# Substitutions in a minibinder against Pantoea YmgB/AriR

The starting design is an 84-residue helical minibinder set against the biofilm development protein YmgB/AriR from Pantoea.

Target sequence: MSDDTASEDIYTVIGRIVARLLKPDGEVHLQDILRSLHNFSEQSTEHDEKRACQEAIRLLSKQLH

Starting binder sequence: SPIEKMIVNQARERLKDPKIKKLILILFAILIKVKGISVKEFVKKMKKAAEKIAKEDPEESIILDFLLNNKDFLKSLEEFLESN

Predicted complex (target, then binder):
């Protein structure tokens, strides 16, 4: 049987990020979000997924202010 | 339920913040463009992701499902993709 729970896909990563941005205290979670993106980017073997994560990290970091 | 309604109402209020909405549009647009899929297919994949998220954080799954069923937001996403 497929081991989907052992690896996280990019849809789940982005989905969590977006849900956390919509929480009333979303800024409190942002460092965890950035860490998740970084870790997924390091583990991904797809260049386009790495690029998407890096751009998301850049944009989220810019908006923290 | 009353708790779910509170969660959704708080998310709806956050979504009104144009800075937050723009960040979400950009994140979704990046993913859609990288995967080369339609908004309809993207929503289908994200709903499956919401099911996985619910196992660890039901509140986050409720928020994501709210967003994916929000027709005004989805229209904004389609317009954002056409403009960018």
């Amino acid at each position: 049987m497929s081991d989907d729970t052992a690896s996280e896909d990019i849809y789940t990563v982005i989905g969590r990020i977006v849900a956390r941005l919509l929480k009333p205290d979303g800024e409190v979670h942002l460092q965890d979000i950035l860490r998740s993106l970084h870790n997924f980017s390091e583990q991904s073997t797809e260049h386009d997924e790495k690029r998407a994560c890096q751009e998301a990290i850049r944009l989220l970091s810019k908006q923290l202010h | 339920s009353p708790i779910e309604k509170m969660i959704v109402n708080q998310a709806r209020e956050r979504l009104k913040d144009p800075k937050i909405k723009k960040l979400i549009l950009i994140l979704f647009a990046i993913l859609i463009k990288v995967k080369g899929i339609s908004v309809k297919e993207f929503v289908k994949k994200m709903k499956k992701a919401a099911e996985k998220i619910a196992k660890e954080d039901p509140e986050e799954s409720i928020i994501l499902d709210f967003l994916l069923n929000n027709k005004d937001f989805l229209k904004s996403l389609e317009e954002f993709l056409e403009s960018n």

Binder helix 2 lies across a largely hydrophobic target surface that includes Ile14, Val18, Ala52, Leu59 and Leu60. Helix 3 gathers around target Tyr11, helix 4 covers the target stretch from Gly15 to Lys23, and helix 1 reaches target Leu22 and Pro24. Salt bridges engage target Asp9, Arg16, Arg20 and Lys23.

All structures and changes in binding described here are computational predictions, not laboratory measurements. Each step alters the current lead, the best binder so far, and is compared with it.

Step 1. K19F/I26V changes binder helix 2, where Lys19 has no consistent target contact and Ile26 rests on target Leu59. Predicted binding is about the same, and the starting design remains the current lead. Phe19 reaches target Val28 and Gln63, while Val26 keeps the Leu59 contact. The added aromatic packing brings no evident benefit in this pairing.

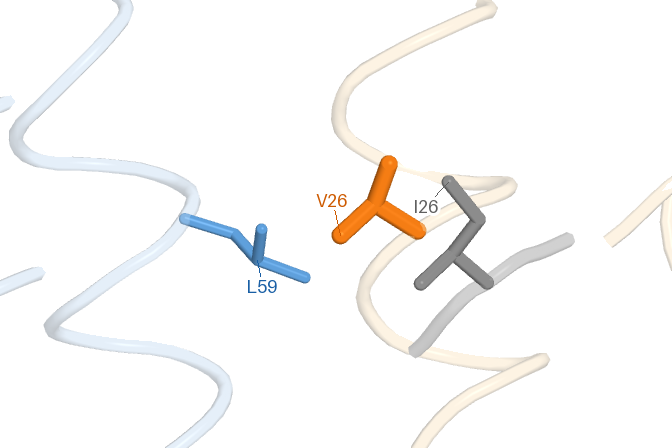
I26V beside target Leu59, with the old side chain in gray, the new one in orange and the target in blue. The close-ups each come from a single predicted structure, whose polar contacts are dashed; the discussion ignores those that don't recur across predictions.

Step 2. I26V/L27T alters binder Ile26, which touches target Leu59, and binder Leu27, which lies against target Ile14 and Leu60. The variant ranks level with the current lead and is set aside. Val26 still meets Leu59, and the shorter, more polar Thr27 retains Ile14 but loses Leu60. That contact appears dispensable in this background.

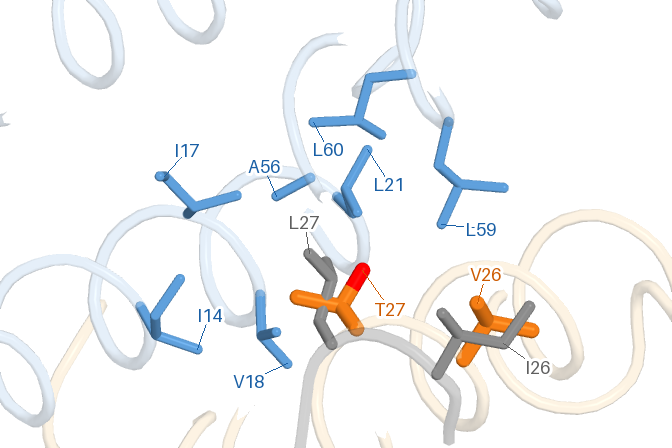
I26V and L27T among target residues including Ile14, Val18, Leu59 and Leu60.

Step 3. Q10E replaces the amide of binder Gln10, which sits in helix 1 against target Pro24, with a carboxylate. Predicted affinity hardly moves, and the substitution is not kept. Glu10 touches the same proline and forms no salt bridge, which may explain why the new charge matters little.

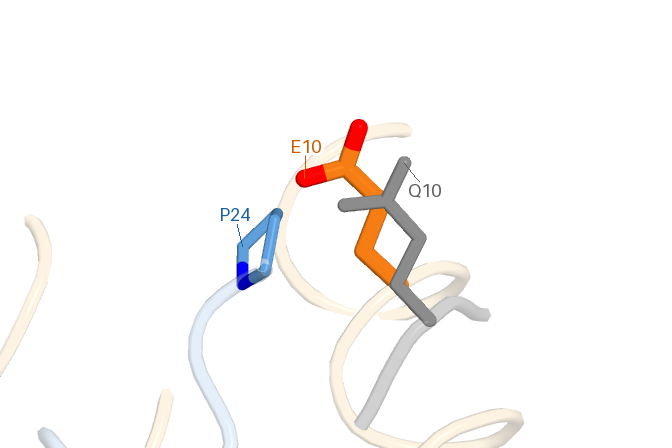
Q10E next to target Pro24.

Step 4. Q10M/A49Y changes binder Gln10, on target Pro24, together with binder Ala49, which faces target Tyr11 and Thr12 from helix 3. The ranking is essentially unchanged, so the current lead stands. Met10 stays on Pro24, and Tyr49 contacts target Thr12 and Gly15. Packing increases elsewhere, but binder Lys52 loses its salt bridge to target Asp9, so gains and losses may cancel.

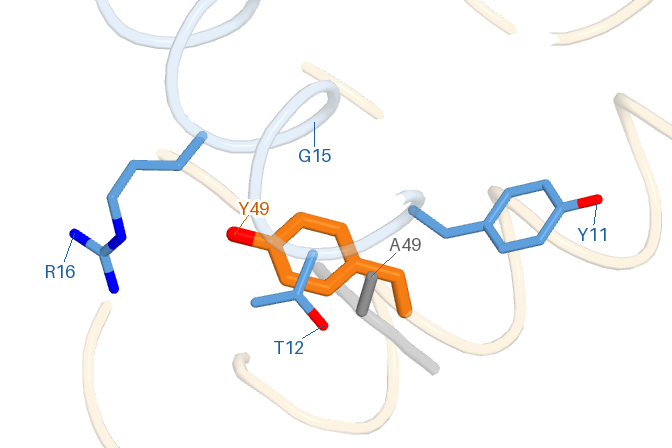
A49Y with target Tyr11, Thr12, Gly15 and Arg16.

Step 5. L67F puts an aromatic ring in place of binder Leu67, a helix 4 residue touching target Leu22. Predicted binding stays much as it was, and leucine is retained. Phe67 spans target Val18 and Leu22, while binder Leu15 loses contact with Leu22. The larger side chain seems to redistribute packing around this patch without improving it.

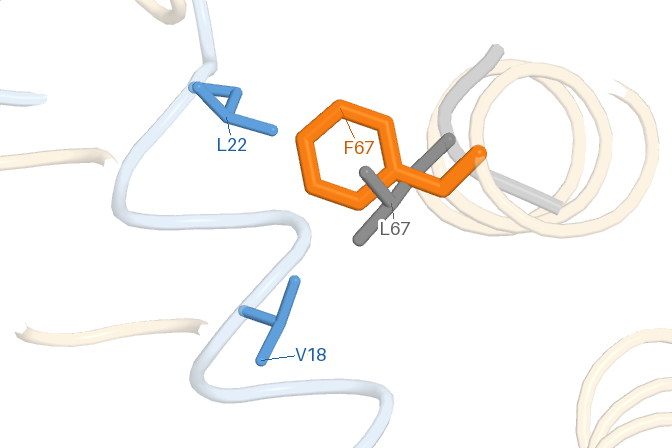
L67F beside target Val18 and Leu22.

Step 6. N70S shortens binder Asn70, a loop residue with no persistent target contact. The design ranks about the same and is not carried forward. Ser70 likewise stays clear of the target, and an exchange of small polar residues away from the interface plausibly has little to act on.

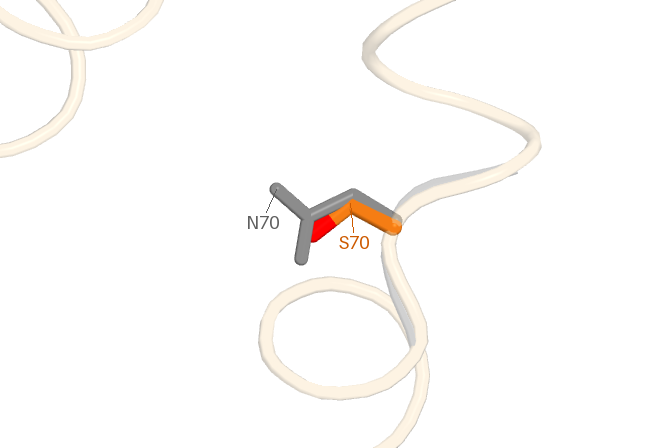
N70S, with no target residue near enough to be drawn.

Step 7. L15V/L64I changes two binder leucines: Leu15 in helix 1, against target Leu22, and Leu64 in helix 4, against target Gly15. Predicted binding is stronger, and this variant becomes the current lead. Val15 keeps the Leu22 contact, while Ile64 covers target Val18 and Ala19 as well as Gly15. Binder Lys52 also gains contact with target Thr12. Isoleucine branches closer to the backbone than leucine and may better fit the shallow surface left by glycine and alanine, although neither substitution is tested alone.

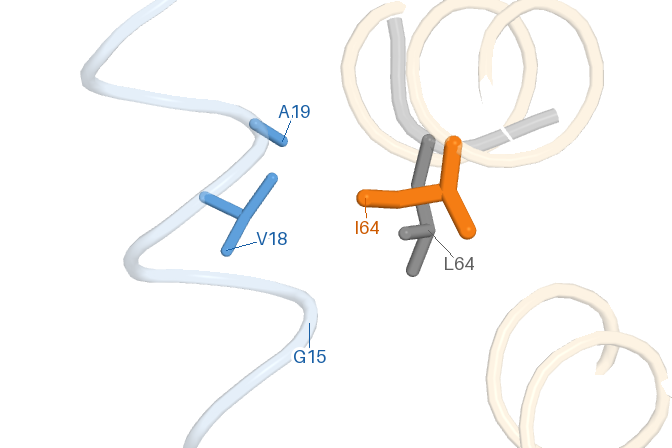
L64I with target Gly15, Val18 and Ala19.

Step 8. I30V removes a methyl group from binder Ile30 in helix 2, which in the current lead touches target Ala52, Glu55, Ala56 and Leu59. Predicted affinity rises sharply, and the substitution joins L15V/L64I in the current lead. Val30 gives up Leu59 but keeps its other partners. Further along the helix, binder Ile26 now reaches target Leu60, and binder Lys22 meets target Gln63. A likely explanation is that the smaller side chain lets helix 2 settle more snugly against the target's alanines and their neighbors.

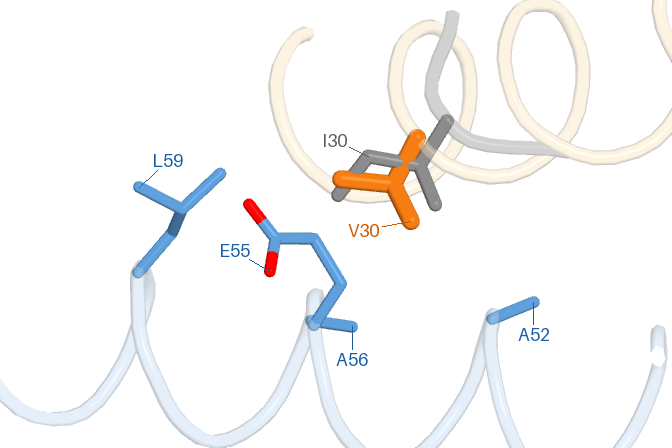
I30V with target Ala52, Glu55, Ala56 and Leu59.

Step 9. K35V replaces binder Lys35 in helix 2, which lies against target Tyr11 and forms a salt bridge with target Asp48. There is no appreciable change in predicted binding, and lysine stays. Val35 only grazes Tyr11 and cannot pair with Asp48. The salt bridge may contribute little, as is common where water competes for charged groups.

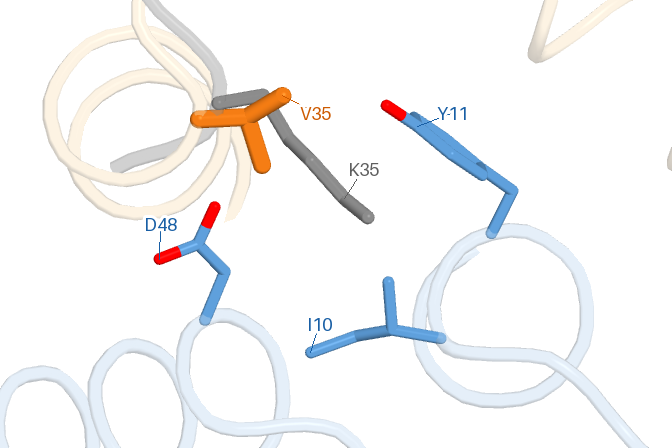
K35V near target Ile10, Tyr11 and Asp48.

Step 10. E60N removes the charge of binder Glu60, which contacts target Ala19 from helix 4 and forms salt bridges with target Arg20 and Lys23. The variant ranks alongside the current lead without replacing it. Asn60 keeps Ala19 and hydrogen-bonds to Lys23, whose backbone gains a hydrogen bond from binder Arg14. These neutral partners for hydrogen bonding may compensate for the lost ion pairs.

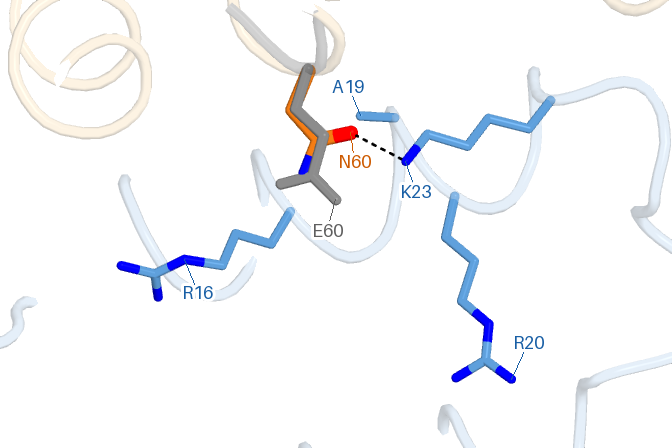
E60N with target Arg16, Ala19, Arg20 and Lys23.

Step 11. K45L places a hydrophobic residue at binder Lys45, which leans on target Tyr11 from helix 3. Predicted affinity holds steady, and the current lead is unchanged. Leu45 contacts the same tyrosine, suggesting that leucine and the aliphatic part of lysine serve about equally well there.

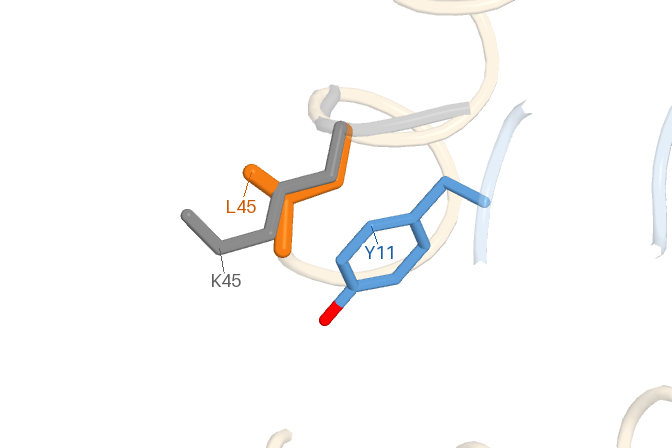
K45L beside target Tyr11.

Step 12. K45D reverses the charge of the same binder lysine next to target Tyr11. Predicted binding is again similar, and the substitution is dropped. Asp45 both touches Tyr11 and forms a hydrogen bond with it. With positive, negative and hydrophobic side chains ranking alike, this position appears permissive.

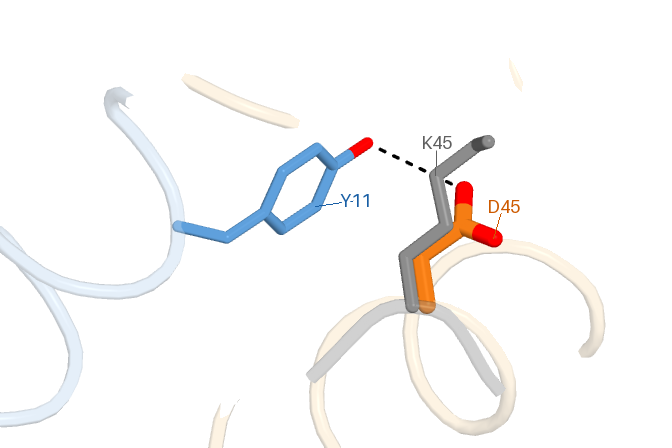
K45D beside target Tyr11.

Step 13. Q10S/L67I changes binder Gln10 and Leu67, which contact target Pro24 and Leu22, respectively. The pair ranks neither better nor worse and is not adopted. Ser10 and Ile67 keep those partners, although binder Ile64 loses target Val18. Position 10 seems indifferent to the side chains tried, and position 67 accepts several large hydrophobic shapes.

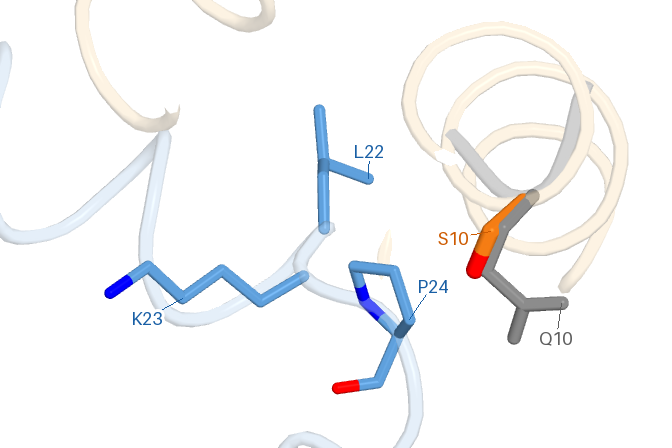
Q10S near target Leu22, Lys23 and Pro24.

Step 14. F42L/D57S replaces binder Phe42, which meets target Tyr11 from helix 3, and binder Asp57, a loop residue paired with target Lys23 in a salt bridge. Predicted affinity is little altered, leaving the current lead in place. Leu42 still touches Tyr11, now joined by binder Ile37, whereas Ser57 makes no lasting target contact. Neither the aromatic ring nor this salt bridge appears essential.

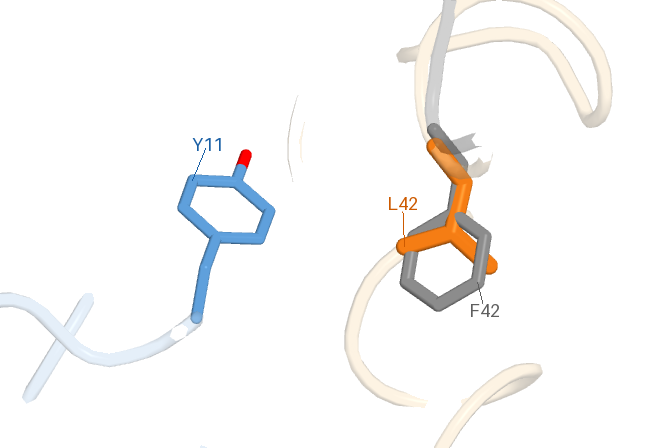
F42L beside target Tyr11.

Step 15. K22E/I26S changes binder helix 2 at Lys22, which touches target Gln63, and Ile26, which lies across target Leu59, Leu60 and Gln63. The pair is predicted to weaken binding greatly and is rejected. Glu22 has no stable target contact, and Ser26 retains only Leu59. Nearby, binder Leu27 loses target Ile14, and binder Val30 loses target Ala56. A small polar serine probably undermines hydrophobic packing that valine could sustain in steps 1 and 2, but the charge reversal at position 22 may also contribute.

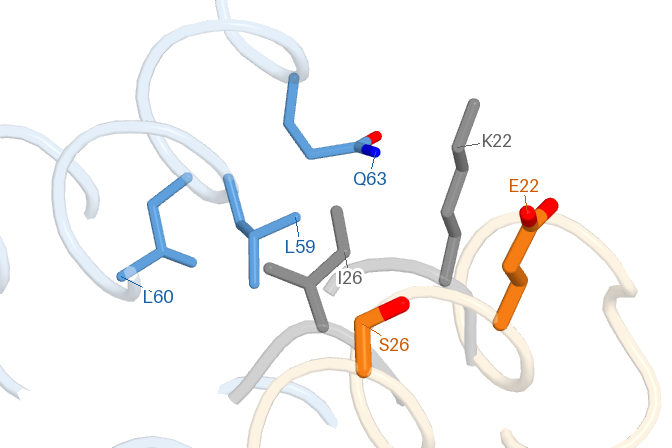
K22E and I26S with target Leu59, Leu60 and Gln63.

Step 16. I24V trims binder Ile24, which touches target Val18 and Leu22 from helix 2. The ranking barely shifts, and isoleucine is kept. Val24 holds Val18 but no longer reaches Leu22, while target Val18 gains binder Leu27 as a neighbor and loses binder Ile64. The contrast with step 8 suggests that the value of removing a methyl group depends on the surface opposite.

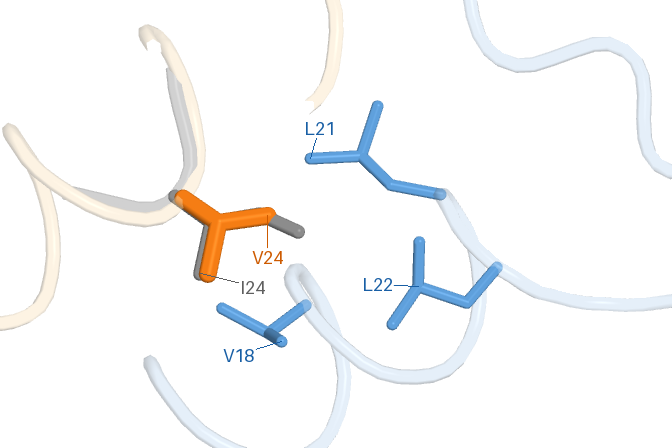
I24V with target Val18, Leu21 and Leu22.

The best design overall is the one from step 8, carrying L15V/I30V/L64I. It ranks far better than the starting design, and its interface is predicted with confidence.

Final binder sequence: SPIEKMIVNQARERVKDPKIKKLILILFAVLIKVKGISVKEFVKKMKKAAEKIAKEDPEESIIIDFLLNNKDFLKSLEEFLESN

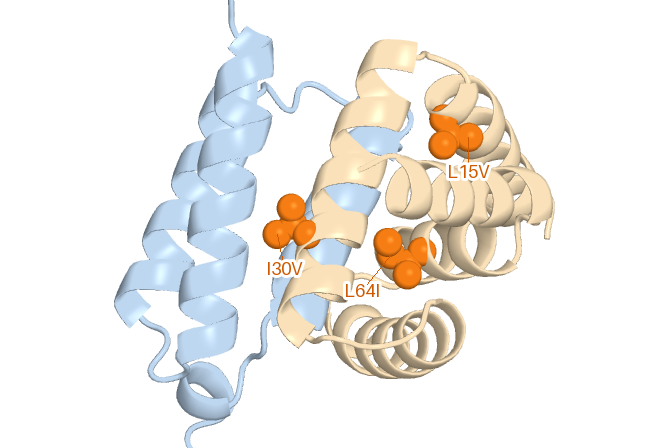
The final complex, with the target in pale blue, the binder in pale orange and the side chains changed by L15V/I30V/L64I as orange spheres.

Against this target, the predictions favor closely fitted aliphatic side chains. Binder helix 2 carries much of the interface, with Ile26, Leu27, Phe28, Val30 and Leu31 covering the surface around target Ile14, Val18, Ala56 and Leu60. The clearest preference is for valine over isoleucine at binder position 30, opposite target Ala52 and Ala56. Binder Ile64, over target Gly15, Val18 and Ala19, is favored in combination with binder Val15, against target Leu22.

Elsewhere the predictions allow more freedom. Binder positions 24, 42 and 67 accept the alternative hydrophobic residues tried, and positions 10 and 45 tolerate varied chemistry. Added aromatic bulk at binder positions 19, 49 and 67 shows no advantage, and the salt bridges from positions 35, 57 and 60 can each be lost with little predicted cost, though their joint removal is untested. The change to avoid is a small polar residue at binder position 26 combined with an acidic one at 22. The predictions favor keeping Lys22 and a branched hydrophobic side chain at 26, facing target Leu59, Leu60 and Gln63.